# Fitting a nanobody to a fimbrial subunit

How does a binder grip a surface that mixes small hydrophobic side chains, exposed backbone and a few polar groups? It must cover the greasy parts while giving the polar ones suitable partners. Here the target is a fimbrial subunit from Enterobacterales, and the binder is a nanobody.

Target sequence: MKKSLLAMFIASSSIFVVNNALAADGTIDFTGEIIDNACELAAGSDALKVNLGKVSKTALPSTGSTAAATKFTIKLINCPATVSSAAVKFDAESYSGDDSVIALKKETGVASGVGIQITDDTNTVVPLFTASKVYPLKTGAGVVNNLDFRARYIAKSDTVTAGPANGNATFTINYN

Starting nanobody: EVQLVESGGGLVQAGGSLRLSCVASGIDISDDVMAWYRQPPGNERDWVATIEGDEAYYADSVKGRFTVSRDNAKNTLYLQMNSLEPEDTATYYCWDMEEDIWGQGTLVTVSS

The predicted pose of the binder on its target:
């Protein structure tokens, strides 16, 4: 007959309760999904070049003025049947903490008081680090989808100075 | 009234070449995304090539051997097929993506 050794082990279970709540102001839950089957970038869309051209500073006379709106397209092909739409996130250096404006590349003599802004095909500003509107996708091998955007210069000062006005961004496609 | 008509199919020995044509009537294909698909005997339709403006895209199985092009003055899409293999045997179809219309197809047979 095995005698009552169980009673001593029940008392040790309560020792493992770590109930000292950590002092904190709040929590952040990060959510997402990594998928292995997505569309392919097409027509050099992995390395886009957008020529904004030579633009007179008189086209940018005051803060909020815009000039040289130029269409560019992110092209997708071979979208699998498992996706139905896409949005685009653009990552770049913000102009002085304004996530709606890309800072110009630092280089000798760079223009001042101006940045680069992206809009979607409805002319709505697409802030950096934020998904664009959703674009519907046609699926199937050989099927092309065009995600249209515009880039433009935007004045961040009432006094824009002349000089090189180049920028760069990276982008990520978020599928649904 | 609107149609795509393929031609240029036939019997060819392995290693040979063919040029397929797709003539459009009742529509202007100059600004359309156009494509070639093929259906091997007893199999599903497979993508071959797509052309958009000056850009061409190819399935891996044909890349380097096939060339898609068009002549806007003739309202015609082409597929140049080189170094043909028996696995290229299929009925070839052209497709206009914007209008969602297909040709009737042209048979290509590649003998070993």
């Amino acid at each position: 007959m095995k005698k009552s050794l169980l009673a001593m082990f029940i008392a040790s279970s309560s020792i493992f309760v770590v109930n000292n709540a950590l002092a904190a102001d709040g929590t952040i839950d990060f959510t997402g999904e990594i998928i292995d089957n997505a569309c392919e970038l097409a027509a050099g869309s992995d390395a886009l070049k957008v020529n904004l051209g030579k633009v007179s500073k008189t086209a940018l006379p005051s803060t909020g003025s815009t000039a040289a709106a130029t269409k560019f397209t992110i092209k997708l092909i071979n979208c699998p049947a498992t996706v139905s739409s896409a949005a685009v996130k653009f990552d770049a250096e913000s102009y002085s903490g304004d996530d709606s404006v890309i800072a110009l590349k630092k280089e000798t003599g760079v223009a001042s008081g101006v940045g680069i802004q992206i809009t979607d095909d409805t002319n709505t500003v697409v802030p950096l680090f934020t998904a664009s509107k959703v674009y519907p996708l046609k699926t199937g091998a050989g099927v092309v989808n065009n995600l249209d955007f515009r880039a433009r210069y935007i004045a961040k000062s009432d006094t824009v100075t002349a000089g090189p006005a180049n920028g760069n961004a990276t982008f990520t496609i978020n599928y649904n | 009234e609107v149609q795509l008509v393929e031609s240029g199919g036939g019997l060819v020995q392995a290693g040979g070449s063919l040029r397929l044509s797709c003539v459009a009537s009742g529509i202007d294909i100059s600004d359309d995304v156009m494509a070639w698909y093929r259906q091997p005997p007893g199999n599903e339709r497979d993508w071959v090539a797509t052309i958009e403006g000056d850009e061409a895209y190819y399935a891996d199985s044909v890349k380097g051997r096939f060339t898609v092009s068009r002549d806007n003055a003739k309202n015609t899409l082409y597929l140049q097929m080189n170094s043909l293999e028996p696995e290229d045997t299929a009925t070839y179809y052209c497709w206009d993506m914007e209008e969602d219309i297909w040709g009737q197809g042209t048979l290509v047979t590649v003998s070993s």

Numbering runs sequentially along each chain, without an antibody scheme. All structures and outcomes are computed, and none is measured in a laboratory. Each step changes nanobody residues in the reference, the best design so far, beginning with the starting sequence.

## Step 1

The binder's Val33, in CDR1, touches the target's Val144, while Tyr57, in CDR2, covers Ala42, Ala43, Ile77 and Val144. Does threonine in place of Val33, with glutamine in place of Tyr57, raise predicted affinity?

No, it lowers it. Thr33 still meets Val144, but Gln57 does not, although the binder's Glu52 gains packing against the target's Lys75. Reduced hydrophobic cover may be the cost.

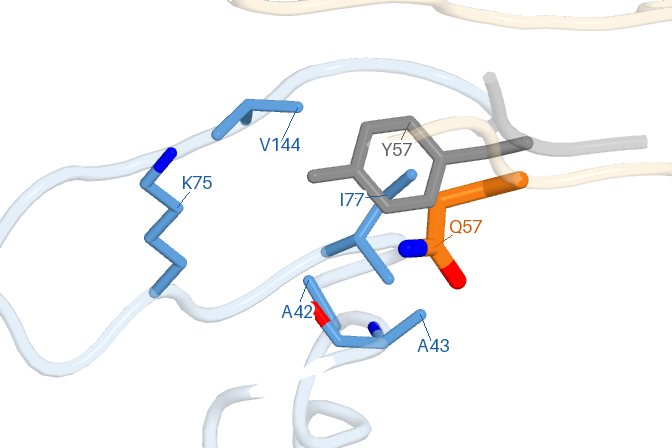
Glutamine in place of Tyr57 near Ala42, Ala43, Ile77 and Val144, with the old side chain gray, the new one orange and target residues blue. The close-ups each come from a single predicted structure, whose polar contacts are dashed; the text follows the consensus of the predictions, so the two can differ.

## Step 2

Thr50, in CDR2, hydrogen-bonds to the backbone of the target's Gly142. Do tryptophan in place of Thr50 and asparagine in place of Tyr57 help or hurt predicted binding?

They hurt badly. No reliable pose emerges, so new contacts are unknown. Tryptophan lacks the hydroxyl and may crowd the target's loop.

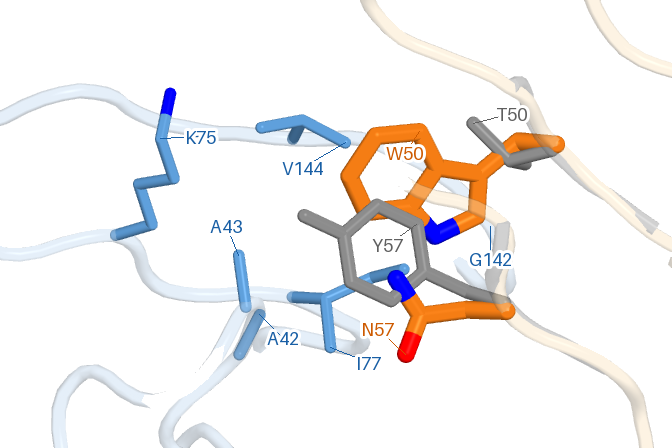
Tryptophan at 50 and asparagine at 57, overlaid on the reference pose near Ala43, Ile77 and Gly142.

## Step 3

Glu52, in CDR2, forms a salt bridge with the target's Lys75 and a hydrogen bond with Asn146. Met97, in CDR3, rests on Val143. Is the nanobody predicted to bind better with leucine in place of Glu52 and tyrosine in place of Met97?

No, much worse, and its placement is uncertain. Leucine can make neither polar interaction, though tyrosine's bulk could also matter.

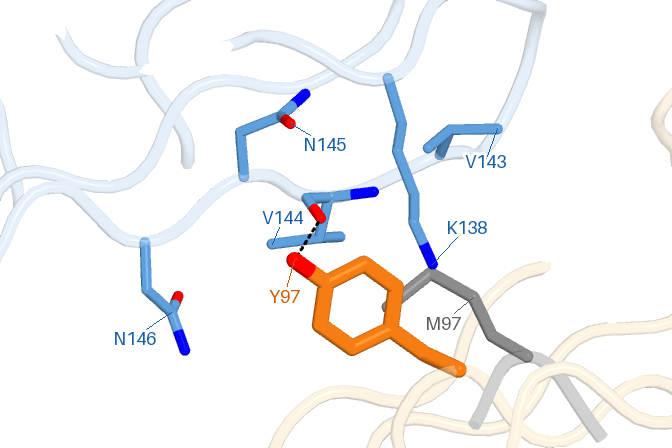
Tyrosine in place of Met97 near Val143, Val144 and Asn146.

## Step 4

Are isoleucine in place of Thr50, the partner of the target's Gly142, and leucine in place of Tyr57, which covers the patch around Ile77, an expected gain in affinity?

No, a large loss, with no convincing pose. Losing the backbone hydrogen bond, as in step 2, is a plausible cause.

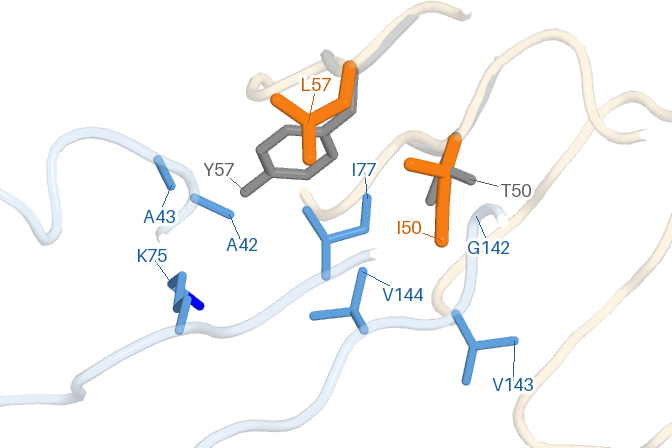
Isoleucine at 50 and leucine at 57, overlaid on the reference pose near Ala43, Ile77 and Gly142.

## Step 5

Val33 contacts the target's Val144, and Trp95, in CDR3, contacts Val143. Do alanine in place of Val33 and valine in place of Trp95 hurt or help modelled binding?

They help, and this design becomes the reference. Neither smaller residue touches the target consistently, while Glu52 now reaches Val144. The contacts do not readily explain the gain.

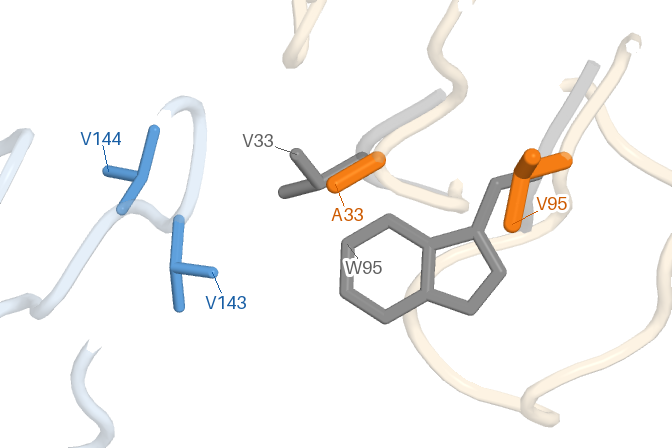
Alanine at 33 and valine at 95 near Val143 and Val144.

## Step 6

Ala33 and Val95 have no stable target partners, while Tyr57 covers the patch around Ile77. Is predicted binding better with asparagine in place of both Ala33 and Tyr57, and tryptophan in place of Val95?

Yes, and all three enter the reference. Asn33 hydrogen-bonds to the target's Lys75 and Asn146 and touches Val144. Asn57 bonds to the Ala43 backbone and touches Ile77, while Trp95 regains Val143. Glu52 gives up its salt bridge and its contacts with Val144 and Asn146, instead meeting Ala42 and bonding to the Ala43 backbone. Thr50 also reaches Ile77. The reorganized polar network probably contributes, though no single change can take credit.

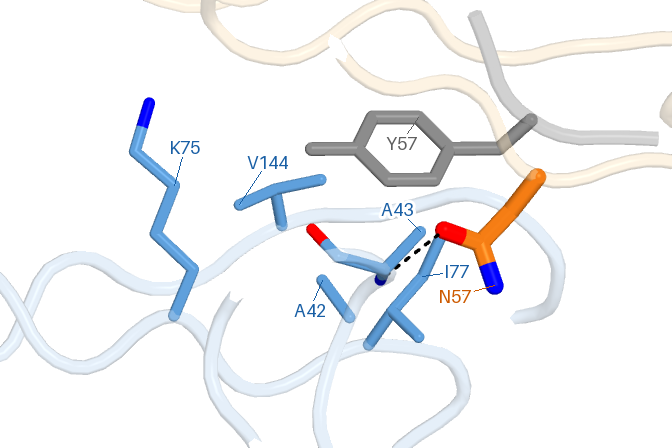
Asparagine in place of Tyr57 near Ala42, Ala43 and Ile77.

## Step 7

Asn33 bonds to the target's Lys75 and Asn146, and Glu98, in CDR3, also bonds to Asn146. Does threonine in place of Asn33, with glutamine in place of Glu98, increase computed affinity?

No, it reduces it. Thr33 keeps only Val144, and Gln98 loses steady contact. Glu52 swings back from the Ala43 backbone to Lys75 and Asn146, apparently without making up for the lost bonds.

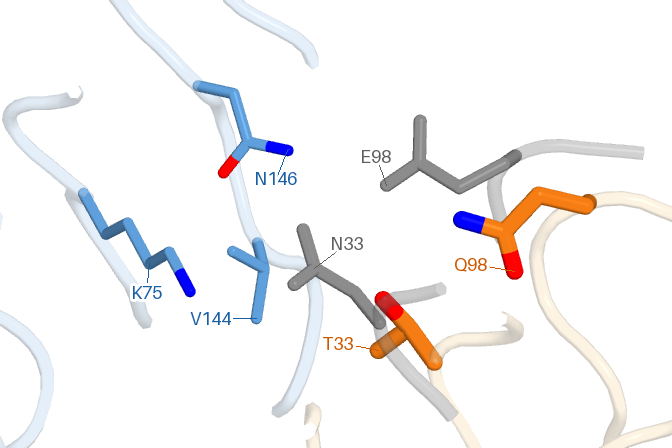
Threonine at 33 and glutamine at 98 near Lys75, Val144 and Asn146.

## Step 8

Glu52 and Asn57 both bond to the target's Ala43 backbone, and Ala56, in CDR2, only grazes that residue. Do leucine in place of Glu52, isoleucine in place of Ala56 and tyrosine in place of Asn57 help or hurt predicted binding?

They hurt greatly, leaving no dependable pose. Tyrosine was tolerated earlier, which casts suspicion on the other two changes or on the combination.

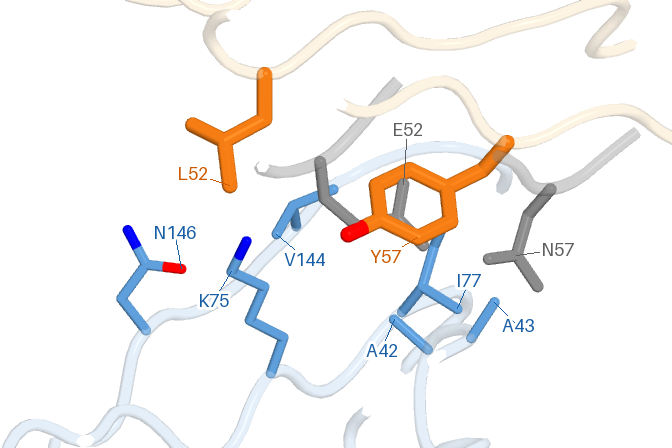
Leucine at 52 and tyrosine at 57 near Ala42, Ala43 and Lys75.

## Step 9

Gly53, in CDR2, lies at the edge of contact with the target's Lys75, and Met97 now rests on Val143 and Val144. Is the nanobody expected to bind better with alanine in place of Gly53 and isoleucine in place of Met97?

No, far worse, with the pose unresolved. Alanine may restrict the CDR2 turn, or branched isoleucine may fit poorly against the valines.

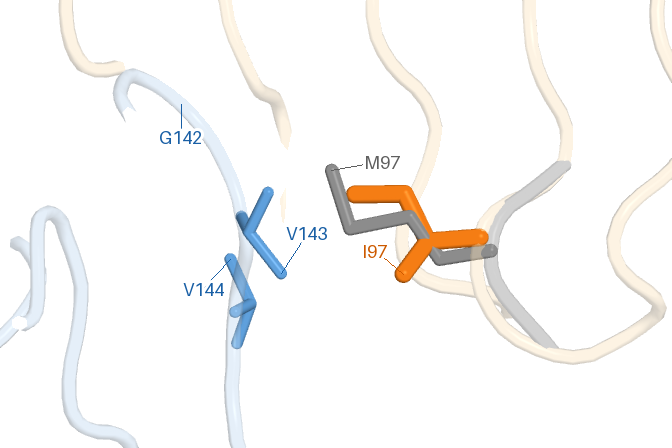
Isoleucine in place of Met97, overlaid on the reference pose near Val143 and Val144.

## Step 10

Thr50 meets the target's Ile77 and Gly142, Glu55 in CDR2 lies against Ala43 and Gly44, and Met97 covers the two valines. Do serine in place of Thr50, aspartate in place of Glu55 and leucine in place of Met97 improve predicted affinity?

No, it drops sharply, and no trustworthy pose remains. Hydroxyl and charge are preserved, so side-chain shape and reach probably matter too.

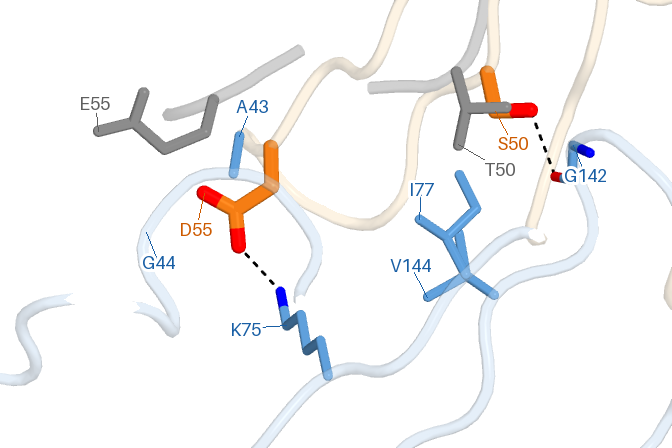
Serine at 50 and aspartate at 55 near Ala43, Gly44, Ile77 and Gly142.

## Step 11

Asn33 links the target's Lys75 and Asn146, while Glu55 touches Ala43 and Gly44. Do phenylalanine in place of Asn33 and leucine in place of Glu55 hurt or help computed binding?

They hurt severely. The nanobody docks differently, with Phe33 against the target's Lys106, Glu107 and Val110, and Leu55 lacking a steady partner. The ring may not fit the original polar site.

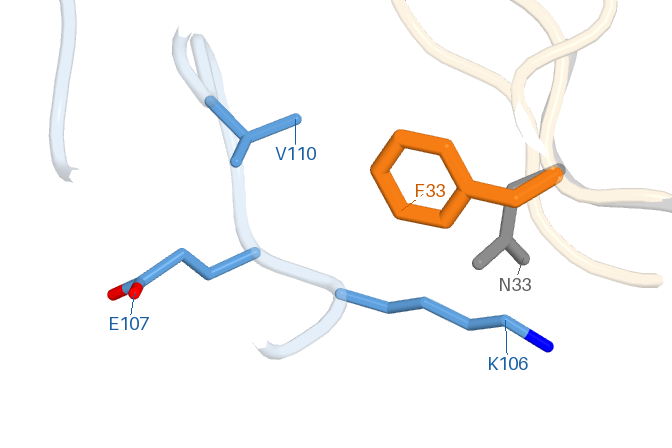
Phenylalanine in place of Asn33 near Lys106, Glu107 and Val110, with the two binders superposed.

## Step 12

Asn33 and Glu52 both contact the target's Lys75. Is modelled binding better with arginine in place of Asn33 and leucine in place of Glu52?

No, much worse, and no pose is credible. Adding a positive charge beside the lysine while removing a negative one is probably repulsive.

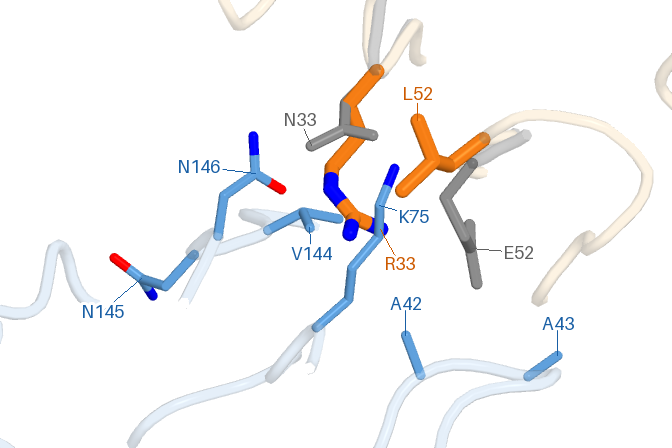
Arginine at 33 and leucine at 52, overlaid on the reference pose near Lys75 and Asn146.

## Step 13

Glu52 and Asn57 share the target's Ala43 backbone as a partner. Are threonine in place of Glu52 and arginine in place of Asn57 a predicted gain in affinity?

No, a steep loss, without a secure pose. Threonine may be too short to reach the backbone, and arginine too long for the space beside Ile77.

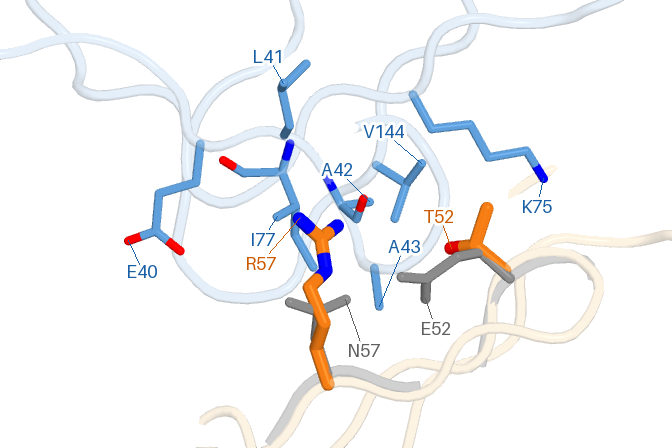
Threonine at 52 and arginine at 57, overlaid on the reference pose near Ala43, Lys75 and Ile77.

## Step 14

Asn33 bonds to the target's Lys75 and Asn146, and Asn57 to the Ala43 backbone. Do leucine in place of Asn33 and aspartate in place of Asn57 help or hurt expected binding?

They hurt heavily, and the docking is uncertain. Sizes barely change, but neither new side chain donates hydrogen bonds, which may break the network.

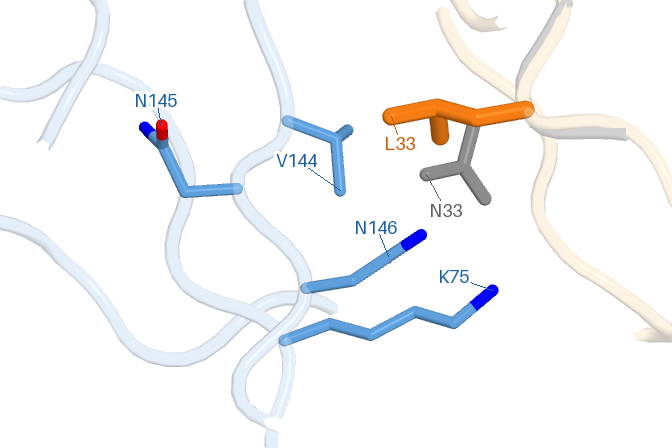
Leucine in place of Asn33, overlaid on the reference pose near Lys75, Val144 and Asn146.

## Step 15

Thr50, Glu55 and Met97 contact the target's loops at Gly142, Ala43 and Val143, respectively. Is the nanobody predicted to bind better with leucine in place of all three?

No, far worse, with no well-defined pose. Extra hydrophobic surface seemingly cannot replace the original shapes and the bond to Gly142.

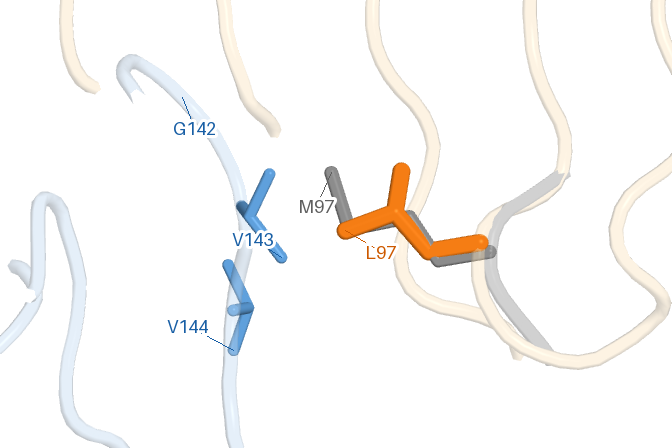
Leucine in place of Met97, overlaid on the reference pose near Gly142, Val143 and Val144.

## Step 16

Asn33 bonds to the target's Lys75 and Asn146, while Met97 lies on Val143 and Val144. Does aspartate in place of Asn33, with asparagine in place of Met97, raise predicted affinity?

Yes, and both join the reference. Asp33 forms a salt bridge with Lys75 while keeping Asn146 and Val144. Asn97 gives up Val143 but touches Val144 and hydrogen-bonds to its backbone. Either new polar interaction, or both, could explain the gain.

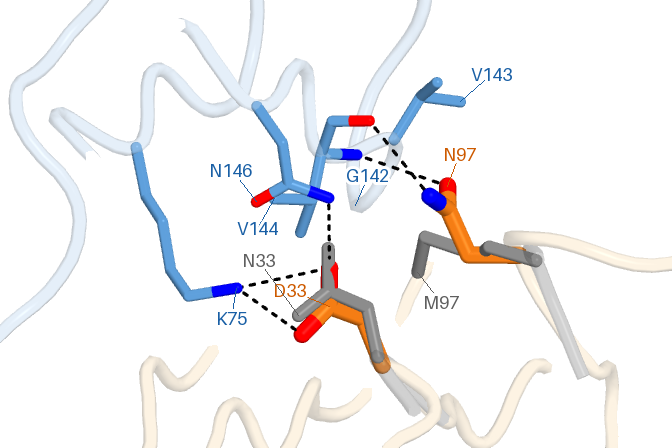
Aspartate at 33 and asparagine at 97 near Lys75, Val144 and Asn146.

## Step 17

Glu55 touches the target's Ala43 and Gly44, Asn97 bonds to Val144, and Glu98 bonds to Asn146. Do leucine in place of Glu55, lysine in place of Asn97 and arginine in place of Glu98 hurt or help modelled binding?

They hurt greatly, and the pose cannot be trusted. Long, positive side chains probably disrupt those bonds and suit a site containing Lys75 poorly.

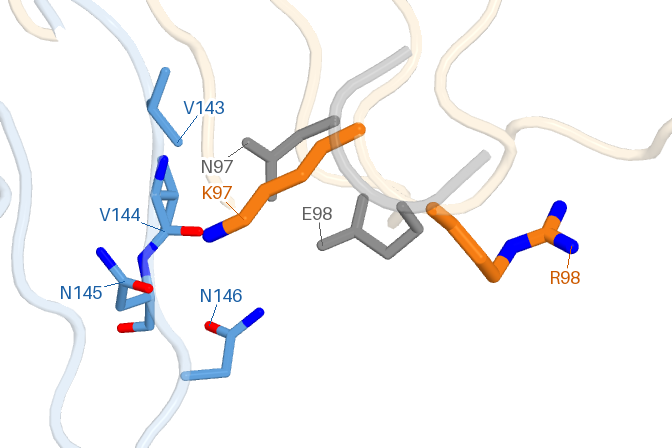
Lysine at 97 and arginine at 98, overlaid on the reference pose near Val144 and Asn146.

## Step 18

Thr50, Asn57 and Asn97 bond to the target's backbone at Gly142, Ala43 and Val144, respectively. Is computed binding better with tyrosine in place of Thr50, serine in place of Asn57 and glutamine in place of Asn97?

No, much worse. The pose shifts: Tyr50 meets Ala43 and Gly44, Gln97 meets Lys75, and Ser57 has no lasting partner. All three remain polar, so backbone bonding likely depends on length and shape.

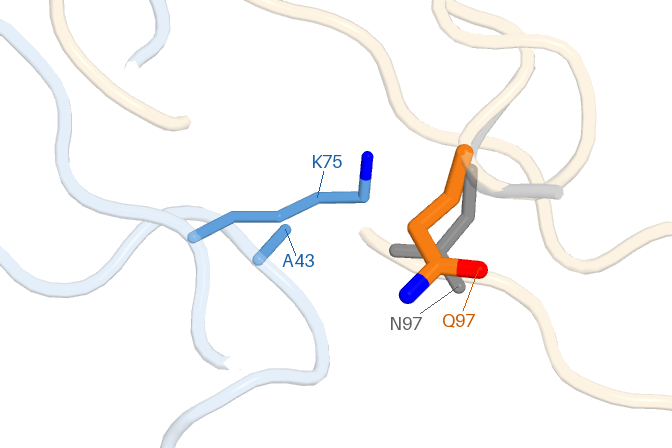
Glutamine in place of Asn97 with Ala43 and Lys75, the two binders superposed.

## What this target wants

The best design comes from step 16 and differs from the start by Asp33, Asn57 and Asn97. It is predicted to bind far better, with a confidently modelled interface.

Final nanobody: EVQLVESGGGLVQAGGSLRLSCVASGIDISDDDMAWYRQPPGNERDWVATIEGDEANYADSVKGRFTVSRDNAKNTLYLQMNSLEPEDTATYYCWDNEEDIWGQGTLVTVSS

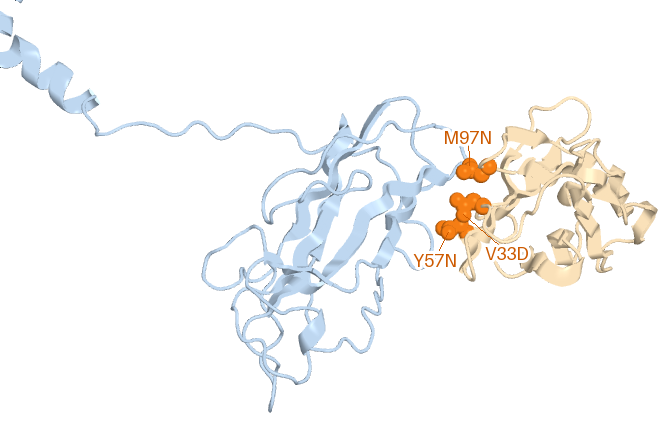
The whole final complex, target pale blue and binder pale orange, with side chains that differ from the start as orange spheres.

The predictions favor a short acid at binder position 33, facing the target's Lys75 and Asn146, with Glu98 also serving Asn146. They favor polar side chains that reach exposed target backbone: Thr50 for Gly142, Glu52 and Asn57 for Ala43, and Asn97 for Val144.

Around these, the binder's Glu55 lies against Ala43 and Gly44, and Trp95 covers Val143, though an earlier design improves without that tryptophan. The framework's Tyr37 bonds to the Ala141 backbone, and Trp47 rests on Asn78, Ala141 and Gly142; neither is varied.

The predictions disfavor replacing Thr50, Glu52 or Glu55, putting large hydrophobic groups at 33 or 97, and adding positive charge to this face. Because changes always come in groups, these preferences for single positions remain inferences.